Biochemist: What is the target, and where is the binder meant to sit?

Structural biologist: It is a phospholipid-binding protein from Lactobacillaceae, possibly just one domain of it. The site is mostly loops, with a few strand residues and a short helical stretch.

Biochemist: The target sequence is: MQISVPLNDHQLLDDRFGKYATEMIADHPVRSFPITITDAPANTQAFALSFIDYDAVPVSGFAWIHWLATDIPGDWHTIPENASQELAGQFIQGNNSNAGGLVNGNPNITTGYVGPQPPDQTHQYTLVVYALDQPLKLTPGFWYNEFRRAVAEHTLAQATLELPSRA

The starting binder, a nanobody of 119 residues, is: EVQLVESGGGLVQPGGSLTLSCAASGSTSSIKSYAWYRQAPGKKRELVAGINAWDILTYMDSVKGRFTISRDNAKNSVYLQMNSLRAEDTAVYYCAALVSREGIVISYWGQGTLVTVSS

Folding the sequences together gives this model.
């Protein structure tokens, strides 16, 4: 299984998906990038994804969760641009790190995609897409601990990309 | 190609009820899921309720316990039962259908139906 995300001419995630986006809610970028999926296993019933900044650990002490989604239909070849907002009713989205009790983020940005805003330097944001043998049927607004356990039980294949986003 | 037609909007007093309906026509066999969105004047369109390909329901927090989404695949229709209506629910309500064809995802939208909650 292969995944791809278009990068700009500098091999970075395009500015419209991150820190310099014009589309913001509560000063956070909310427009999700498109993802193309190829060569998924024939018995794939659903996809799940995680988008996590591990380069945030030296900055804040924690990995930062930017996007969790599951029960994306398994016959999709593309998750379209801005699916997090425009298709919010069509698949299940979880809490990002803005929902955390120690963060107490604005309630309008606690679920779904919130884009990169690295404070110091270019960070590598880790996108993982999982091909699943069945939908997870998690409750909308699920947390990463629930996600990682459910995904581990049902993964047929996975693919990983590192997506750089500029400071 | 899919066409969506909403109906059931109108004027209702606070605490009242309405049922919105959305009928799909055209190439309806490819419809995977439905959702209801709303847009109040000067505000962004927001998700109200969704029903995915596996009948998992999603609701925005402010409508949980008051609104119910359902569908009837035999009639190619989706419904939104709205109870205990409040002034804040005043908006144009839009039906959306998600179609997947050869792995390409396309969203279709209805024209909208106005719901006004006023004394």
């Amino acid at each position: 299984m292969q995944i791809s995300v278009p990068l700009n001419d500098h091999q970075l995630l395009d500015d419209r998906f991150g820190k310099y986006a014009t589309e913001m809610i509560a000063d956070h970028p909310v427009r999700s990038f498109p993802i193309t999926i190829t060569d998924a296993p024939a018995n794939t019933q659903a996809f799940a994804l995680s988008f996590i900044d591990y380069d945030a650990v030296p900055v804040s002490g924690f990995a930062w969760i930017h996007w969790l989604a599951t029960d994306i239909p398994g016959d999709w070849h593309t998750i379209p641009e801005n699916a997090s907002q425009e298709l919010a009713g069509q698949f299940i989205q979880g809490n990002n790190s803005n929902a955390g009790g120690l963060v107490n983020g604005n309630p309008n940005i606690t679920t779904g995609y919130v884009g990169p805003q690295p404070p110091d330097q270019t960070h590598q944001y880790t996108l993982v897409v999982y091909a699943l043998d069945q939908p997870l049927k998690l409750t909308p607004g699920f947390w990463y601990n629930e996600f990682r356990r459910a995904v581990a039980e049902h993964t047929l294949a996975q693919a990983t990309l590192e997506l750089p986003s500029r400071a | 190609e899919v066409q969506l037609v909403e109906s059931g909007g109108g004027l209702v007093q606070p605490g009242g009820s309405l049922t919105l309906s959305c009928a799909a026509s055209g190439s309806t066999s490819s419809i995977k899921s439905y959702a209801w969105y709303r847009q109040a004047p000067g505000k962004k369109r927001e998700l109200v309720a969704g029903i995915n390909a596996w009948d998992i329901l999603t609701y925005m927090d402010s409508v949980k316990g008051r609104f119910t989404i359902s569908r009837d695949n035999a009639k190619n229709s989706v419904y939104l039962q709205m109870n205990s209506l409040r002034a804040e629910d005043t908006a144009v309500y839009y039906c959306a259908a998600l179609v997947s064809r050869e792995g390409i995802v396309i969203s279709y939208w209805g024209q909208g139906t106005l719901v006004t909650v006023s004394s």

How do they meet?

Structural biologist: All structures and outcomes here are computed predictions, plausible but unconfirmed by measurement. Numbering runs sequentially along each chain, without an antibody scheme.

In the binder's CDR1, Ser33 hydrogen-bonds to target Gln90. In CDR2, Asn52 lies against that same glutamine, Trp54 against target Asp71, Pro73 and Pro135, and Ile56 against target Ile92 and Lys137. CDR3 covers the area around target Trp76 and His77. From the framework, Tyr37 hydrogen-bonds to the backbone of target Glu86, and Leu47 rests on target Ala88 and Gly89.

Biochemist: That is our baseline until something outranks it. What does the first round's substitution, Val105→Ile in CDR3, do?

Structural biologist: It ranks worse. Valine rests against target Trp76, whereas the isoleucine variant cannot be placed reliably on the target. Both side chains are branched and hydrophobic, so the extra carbon may simply fit poorly.

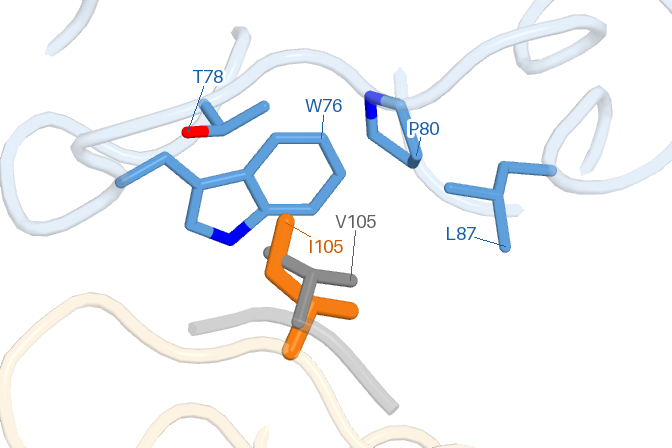
Binder Val105→Ile, with the old side chain in gray, the new one in orange, and target Trp76, Thr78, Pro80 and Leu87 in blue. Each close-up shows one of several predicted models, with close polar atoms joined by dashes; the text goes by what most predictions agree on, which may be fewer bonds.

Biochemist: What about Glu102→Tyr, in the same loop?

Structural biologist: That is predicted to be deleterious. The glutamate only grazes target His77, yet with tyrosine the arrangement of the complex becomes uncertain. Such a marginal contact does not explain the loss.

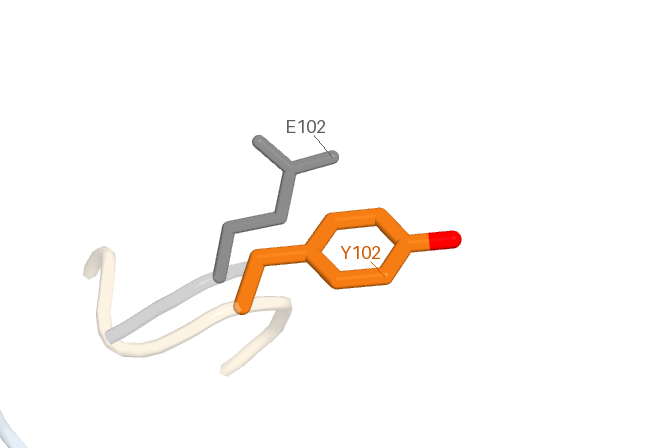
Binder Glu102→Tyr, with no target residue close enough to be drawn.

Biochemist: How does Ala35→Thr/Leu98→Met fare, changing CDR1 and CDR3 together?

Structural biologist: It ranks far worse. Binder Ala35 just reaches target Gln90, while Leu98 nestles against target Trp76, Leu87 and Gln90. The variant has no dependable binding geometry. Threonine could crowd the glutamine, or flexible methionine could fill leucine's space less well, but the two effects cannot be separated.

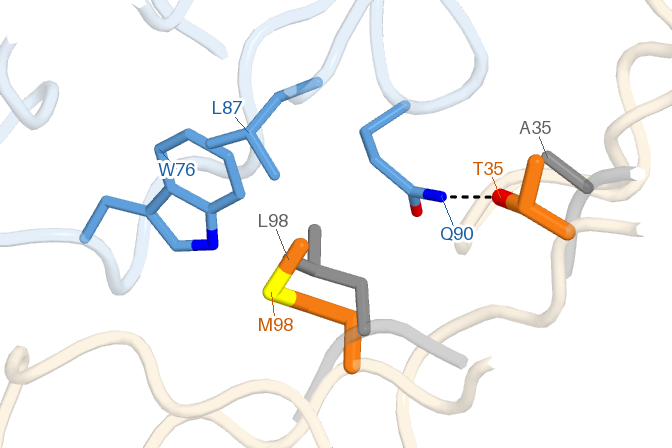
Binder Ala35→Thr/Leu98→Met, with target Trp76, Leu87 and Gln90.

Biochemist: And Glu102→Ser?

Structural biologist: This one is predicted to be neutral, so the baseline stays. The glancing contact with target His77 becomes a backbone hydrogen bond. Neither that bond nor the removal of a negative charge shows up as a net gain.

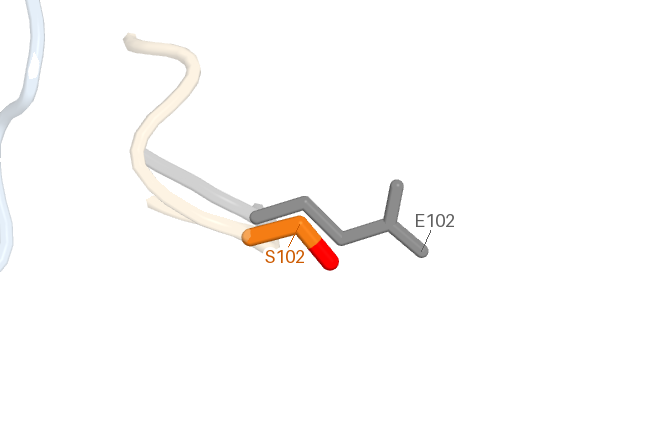
Binder Glu102→Ser, with no target residue near enough to show.

Biochemist: Next door in CDR3, what happens with Gly103→Ser?

Structural biologist: It is predicted to be severely damaging. Glycine forms a backbone-to-backbone hydrogen bond with target His77, and with serine no convincing complex emerges. Glycine allows close approaches and backbone angles that other residues resist, and the loop may depend on either.

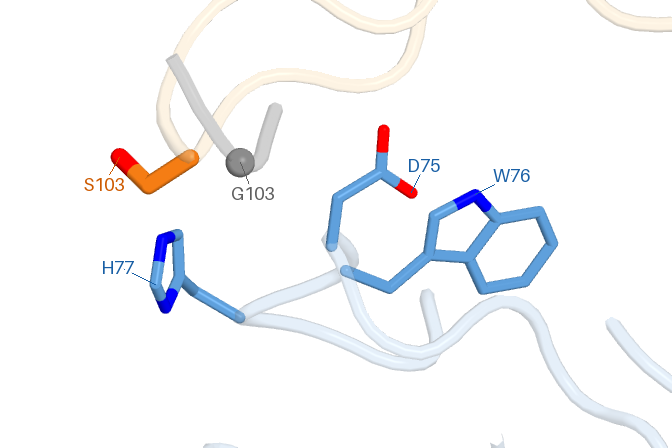
Binder Gly103→Ser, beside target Asp75, Trp76 and His77.

Biochemist: How does Glu102→Gln compare with the baseline?

Structural biologist: It ranks about the same and is not kept. Like serine, glutamine replaces the faint contact with target His77 with a backbone hydrogen bond. It is close to glutamate in size but uncharged, which suggests the charge matters little here.

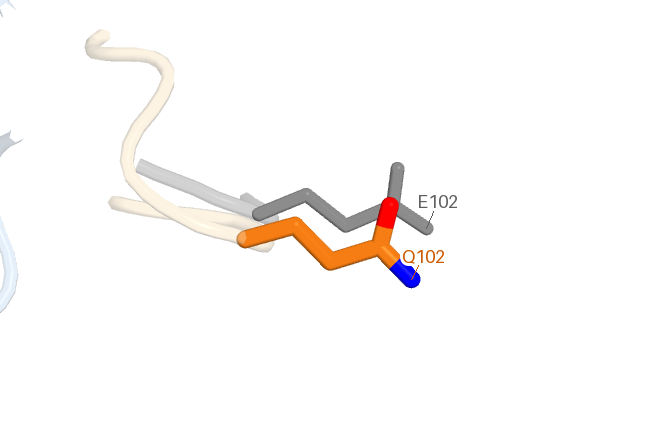
Binder Glu102→Gln, with no target residue within drawing distance.

Biochemist: What comes of Val105→Pro?

Structural biologist: It is predicted to be strongly beneficial and becomes the baseline. Where valine lies against target Trp76, proline meets Trp76, Pro80 and Leu87. Its compact ring probably suits this hydrophobic patch better than branched valine or isoleucine. Proline also restricts the backbone, which may help hold CDR3 in shape.

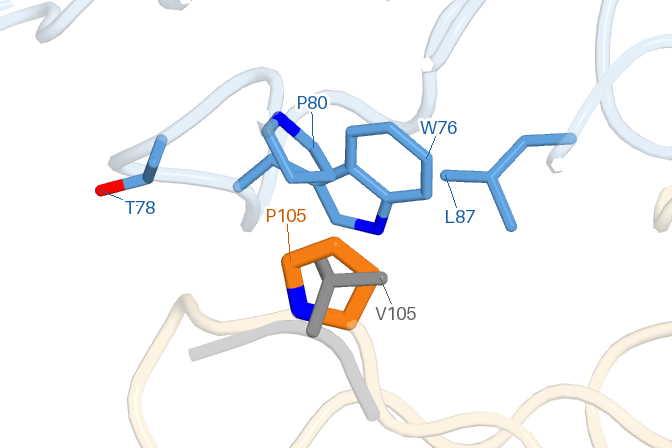
Binder Val105→Pro, with target Trp76, Thr78, Pro80 and Leu87.

Biochemist: With Pro105 in place, what does Ile56→Trp do in CDR2?

Structural biologist: The design ranks worse. In this baseline, isoleucine contacts target Ile92, Lys137 and Pro140. Tryptophan keeps Lys137 and reaches target Pro135, but gives up the other two. Elsewhere, binder Trp54 loses contact with target Lys137, and binder Ser100 loses its hydrogen bond to target Asp75, although framework Lys44 now touches target Ile25. The bulky ring may shift how the whole binder sits.

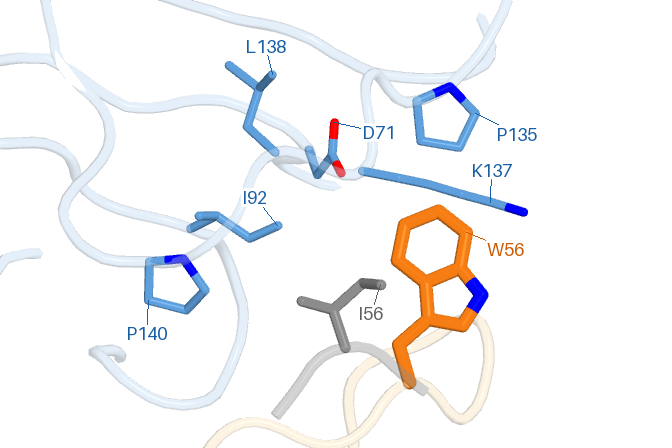
Binder Ile56→Trp, among target residues including Ile92, Pro135, Lys137 and Pro140.

Biochemist: And the pair Thr58→His/Pro105→Val?

Structural biologist: Together they are predicted to be highly deleterious. Thr58 in CDR2 leans on target Pro140, and binder Pro105 covers the hydrophobic patch; with both replaced, the binder's position is uncertain. Returning to valine undoes a large gain and could account for the drop, so histidine's own effect is unknown.

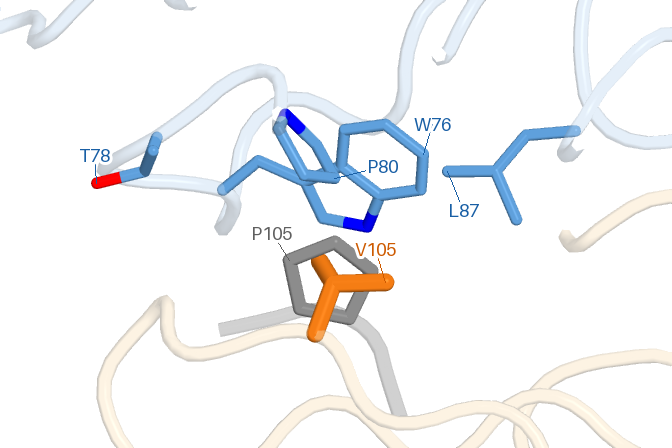
Binder Pro105→Val, one substitution of the pair, with target Trp76, Thr78, Pro80 and Leu87.

Biochemist: Where does Gly103→Met rank?

Structural biologist: Far worse than the baseline. The glycine backbone now hydrogen-bonds to the backbones of both target His77 and Thr78, while the methionine variant yields no trustworthy placement. A small polar side chain and a long hydrophobic one both do badly, so having any side chain here may be the problem.

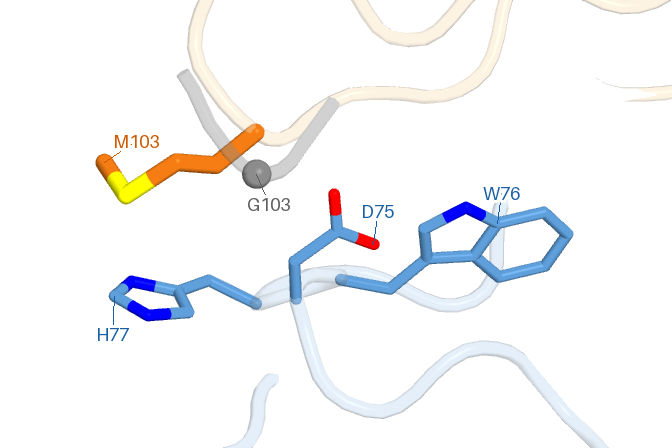
Binder Gly103→Met, beside target Asp75, Trp76 and His77.

Biochemist: What about Ser100→Thr, also in CDR3?

Structural biologist: That is predicted to be advantageous, and it joins Pro105 in the baseline. Serine hydrogen-bonds to target Asp75. Threonine hydrogen-bonds to both Asp75 and Trp76 of the target and fits snugly against them. It keeps the hydroxyl and adds a methyl group, which plausibly fills space and helps orient that hydroxyl.

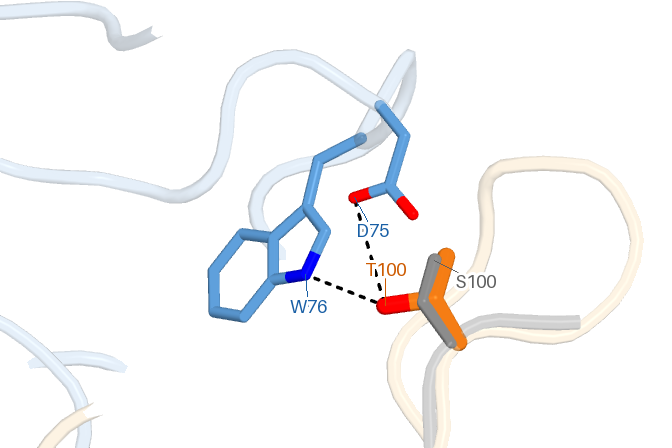
Binder Ser100→Thr, with target Asp75 and Trp76.

Biochemist: Further along the loop, how does Ile104→Thr do?

Structural biologist: It is predicted to be tolerated, with no real change in rank, so isoleucine stays. Either residue only brushes target Thr78. That may be why swapping a hydrophobic side chain for a smaller polar one matters so little.

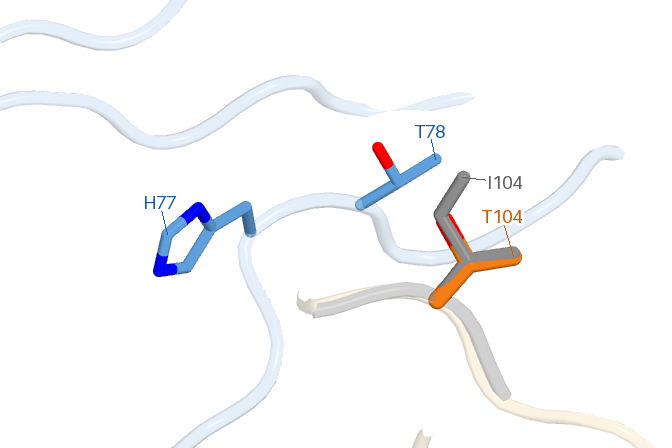
Binder Ile104→Thr, near target His77 and Thr78.

Biochemist: And Thr100→Asn?

Structural biologist: Asparagine ranks worse. It hydrogen-bonds to target Asp75, including its backbone, but lacks threonine's bond to target Trp76 and its close fit against both residues. The salt bridge from binder Lys32 to Asp75 also disappears. Since serine ranks below threonine too, bonding to the aspartate alone seems less useful than engaging the tryptophan as well.

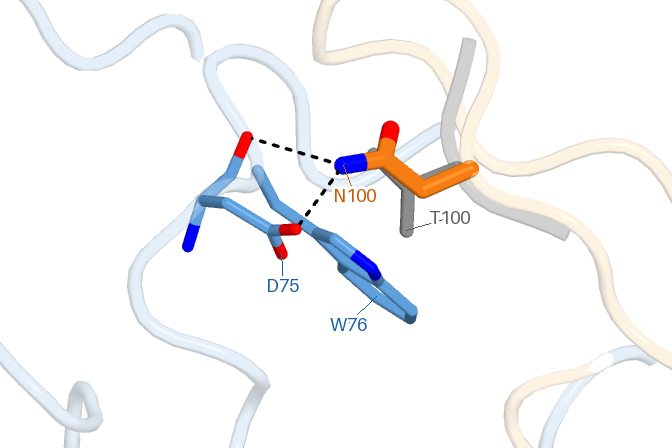
Binder Thr100→Asn, with target Asp75 and Trp76.

Biochemist: Back in CDR2, what is the effect of Thr58→Tyr?

Structural biologist: The substitution is predicted to be neutral and is not carried forward. Threonine contacts target Pro140, whereas tyrosine lies against target Ala88 and Gly89. One contact surface appears to be traded for another of similar value.

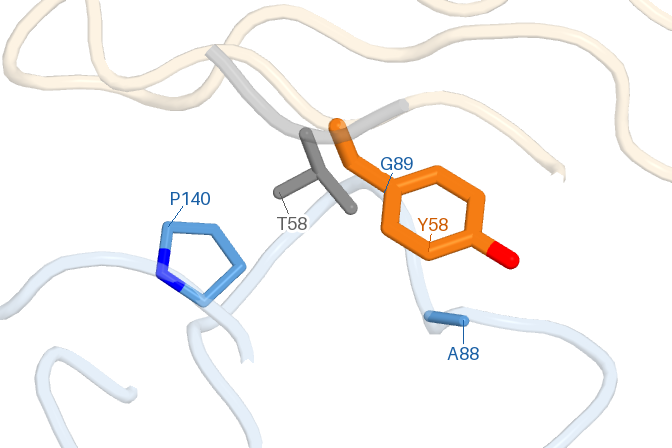
Binder Thr58→Tyr, with target Ala88, Gly89 and Pro140.

Biochemist: How does Ser33→Glu fare in CDR1?

Structural biologist: It is predicted to be very damaging. Serine hydrogen-bonds to target Gln90; glutamate presses against it without that bond. Binder Pro105 also loses contact with target Leu87. A longer, charged side chain may be hard to accommodate here, disturbing the fit of CDR3.

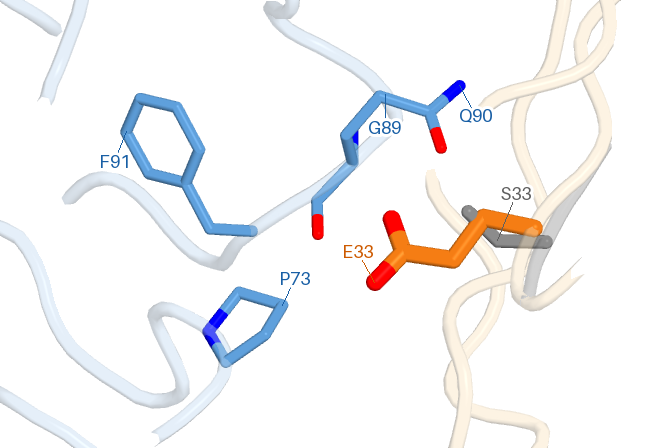
Binder Ser33→Glu, with target Pro73, Gly89, Gln90 and Phe91.

Biochemist: What about the round with Asn52→Thr/Ile56→Val, both in CDR2?

Structural biologist: The pair ranks better, and both are kept. In the baseline it is compared with, Asn52 only skims target Asp71, Gly89, Gln90 and Ile92, whereas threonine settles against target Phe91. Valine retains isoleucine's contacts with target Ile92, Lys137 and Pro140, and binder Trp54 picks up a contact with target Pro73. The compact side chains may let the loop sit more closely, but neither can be credited alone.

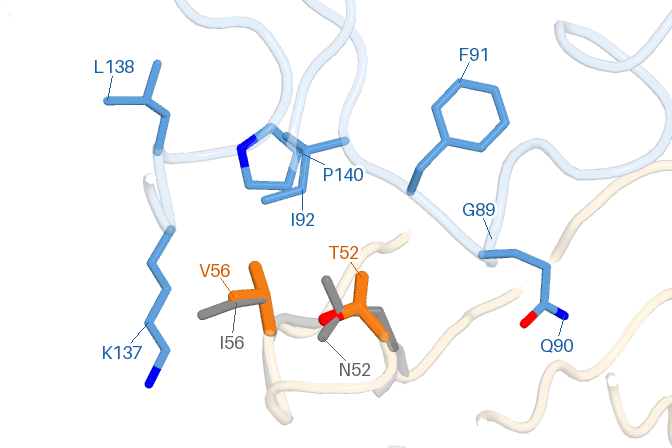
Binder Asn52→Thr/Ile56→Val, among target residues including Gln90, Phe91, Ile92, Lys137 and Pro140.

Biochemist: Which design is best overall?

Structural biologist: The one carrying Asn52→Thr/Ile56→Val/Ser100→Thr/Val105→Pro. It ranks far better than the start, and its interface is predicted with confidence.

Its sequence is: EVQLVESGGGLVQPGGSLTLSCAASGSTSSIKSYAWYRQAPGKKRELVAGITAWDVLTYMDSVKGRFTISRDNAKNSVYLQMNSLRAEDTAVYYCAALVTREGIPISYWGQGTLVTVSS

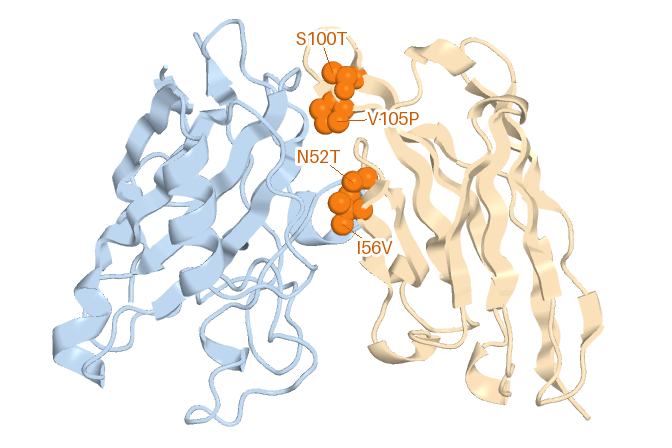
The whole complex, with the target in pale blue, the binder in pale orange and the side chains that differ from the start as orange spheres.

Biochemist: So what does this target want from a binder?

Structural biologist: The predictions favor a CDR3 fitted closely around target Trp76. That means proline at binder position 105 for the hydrophobic patch, glycine at 103 for backbone pairing with target His77 and Thr78, and threonine at 100 to engage both target Asp75 and Trp76. Binder Leu98 adds nonpolar contact, though it is never varied alone.

In the other loops, they favor a small hydrogen-bonding serine at 33, facing target Gln90, and compact threonine and valine together at 52 and 56. Between those two, binder Trp54 spreads over target Ala46, Asp71, Pro73, Pro135 and Lys137. The modelled interface also includes framework Tyr37 and Leu47, and salt bridges from binder Lys32 to target Asp75 and binder Lys44 to target Glu23. Like Trp54, these residues are never substituted, so their importance is untested.

There is some latitude for serine or glutamine at binder position 102, threonine at 104 and tyrosine at 58. The predictions argue against replacing Gly103, and against glutamate at 33, tryptophan at 56, asparagine at 100, tyrosine at 102 or isoleucine at 105. Across the positions varied, they generally favor a compact, well-matched shape over added bulk.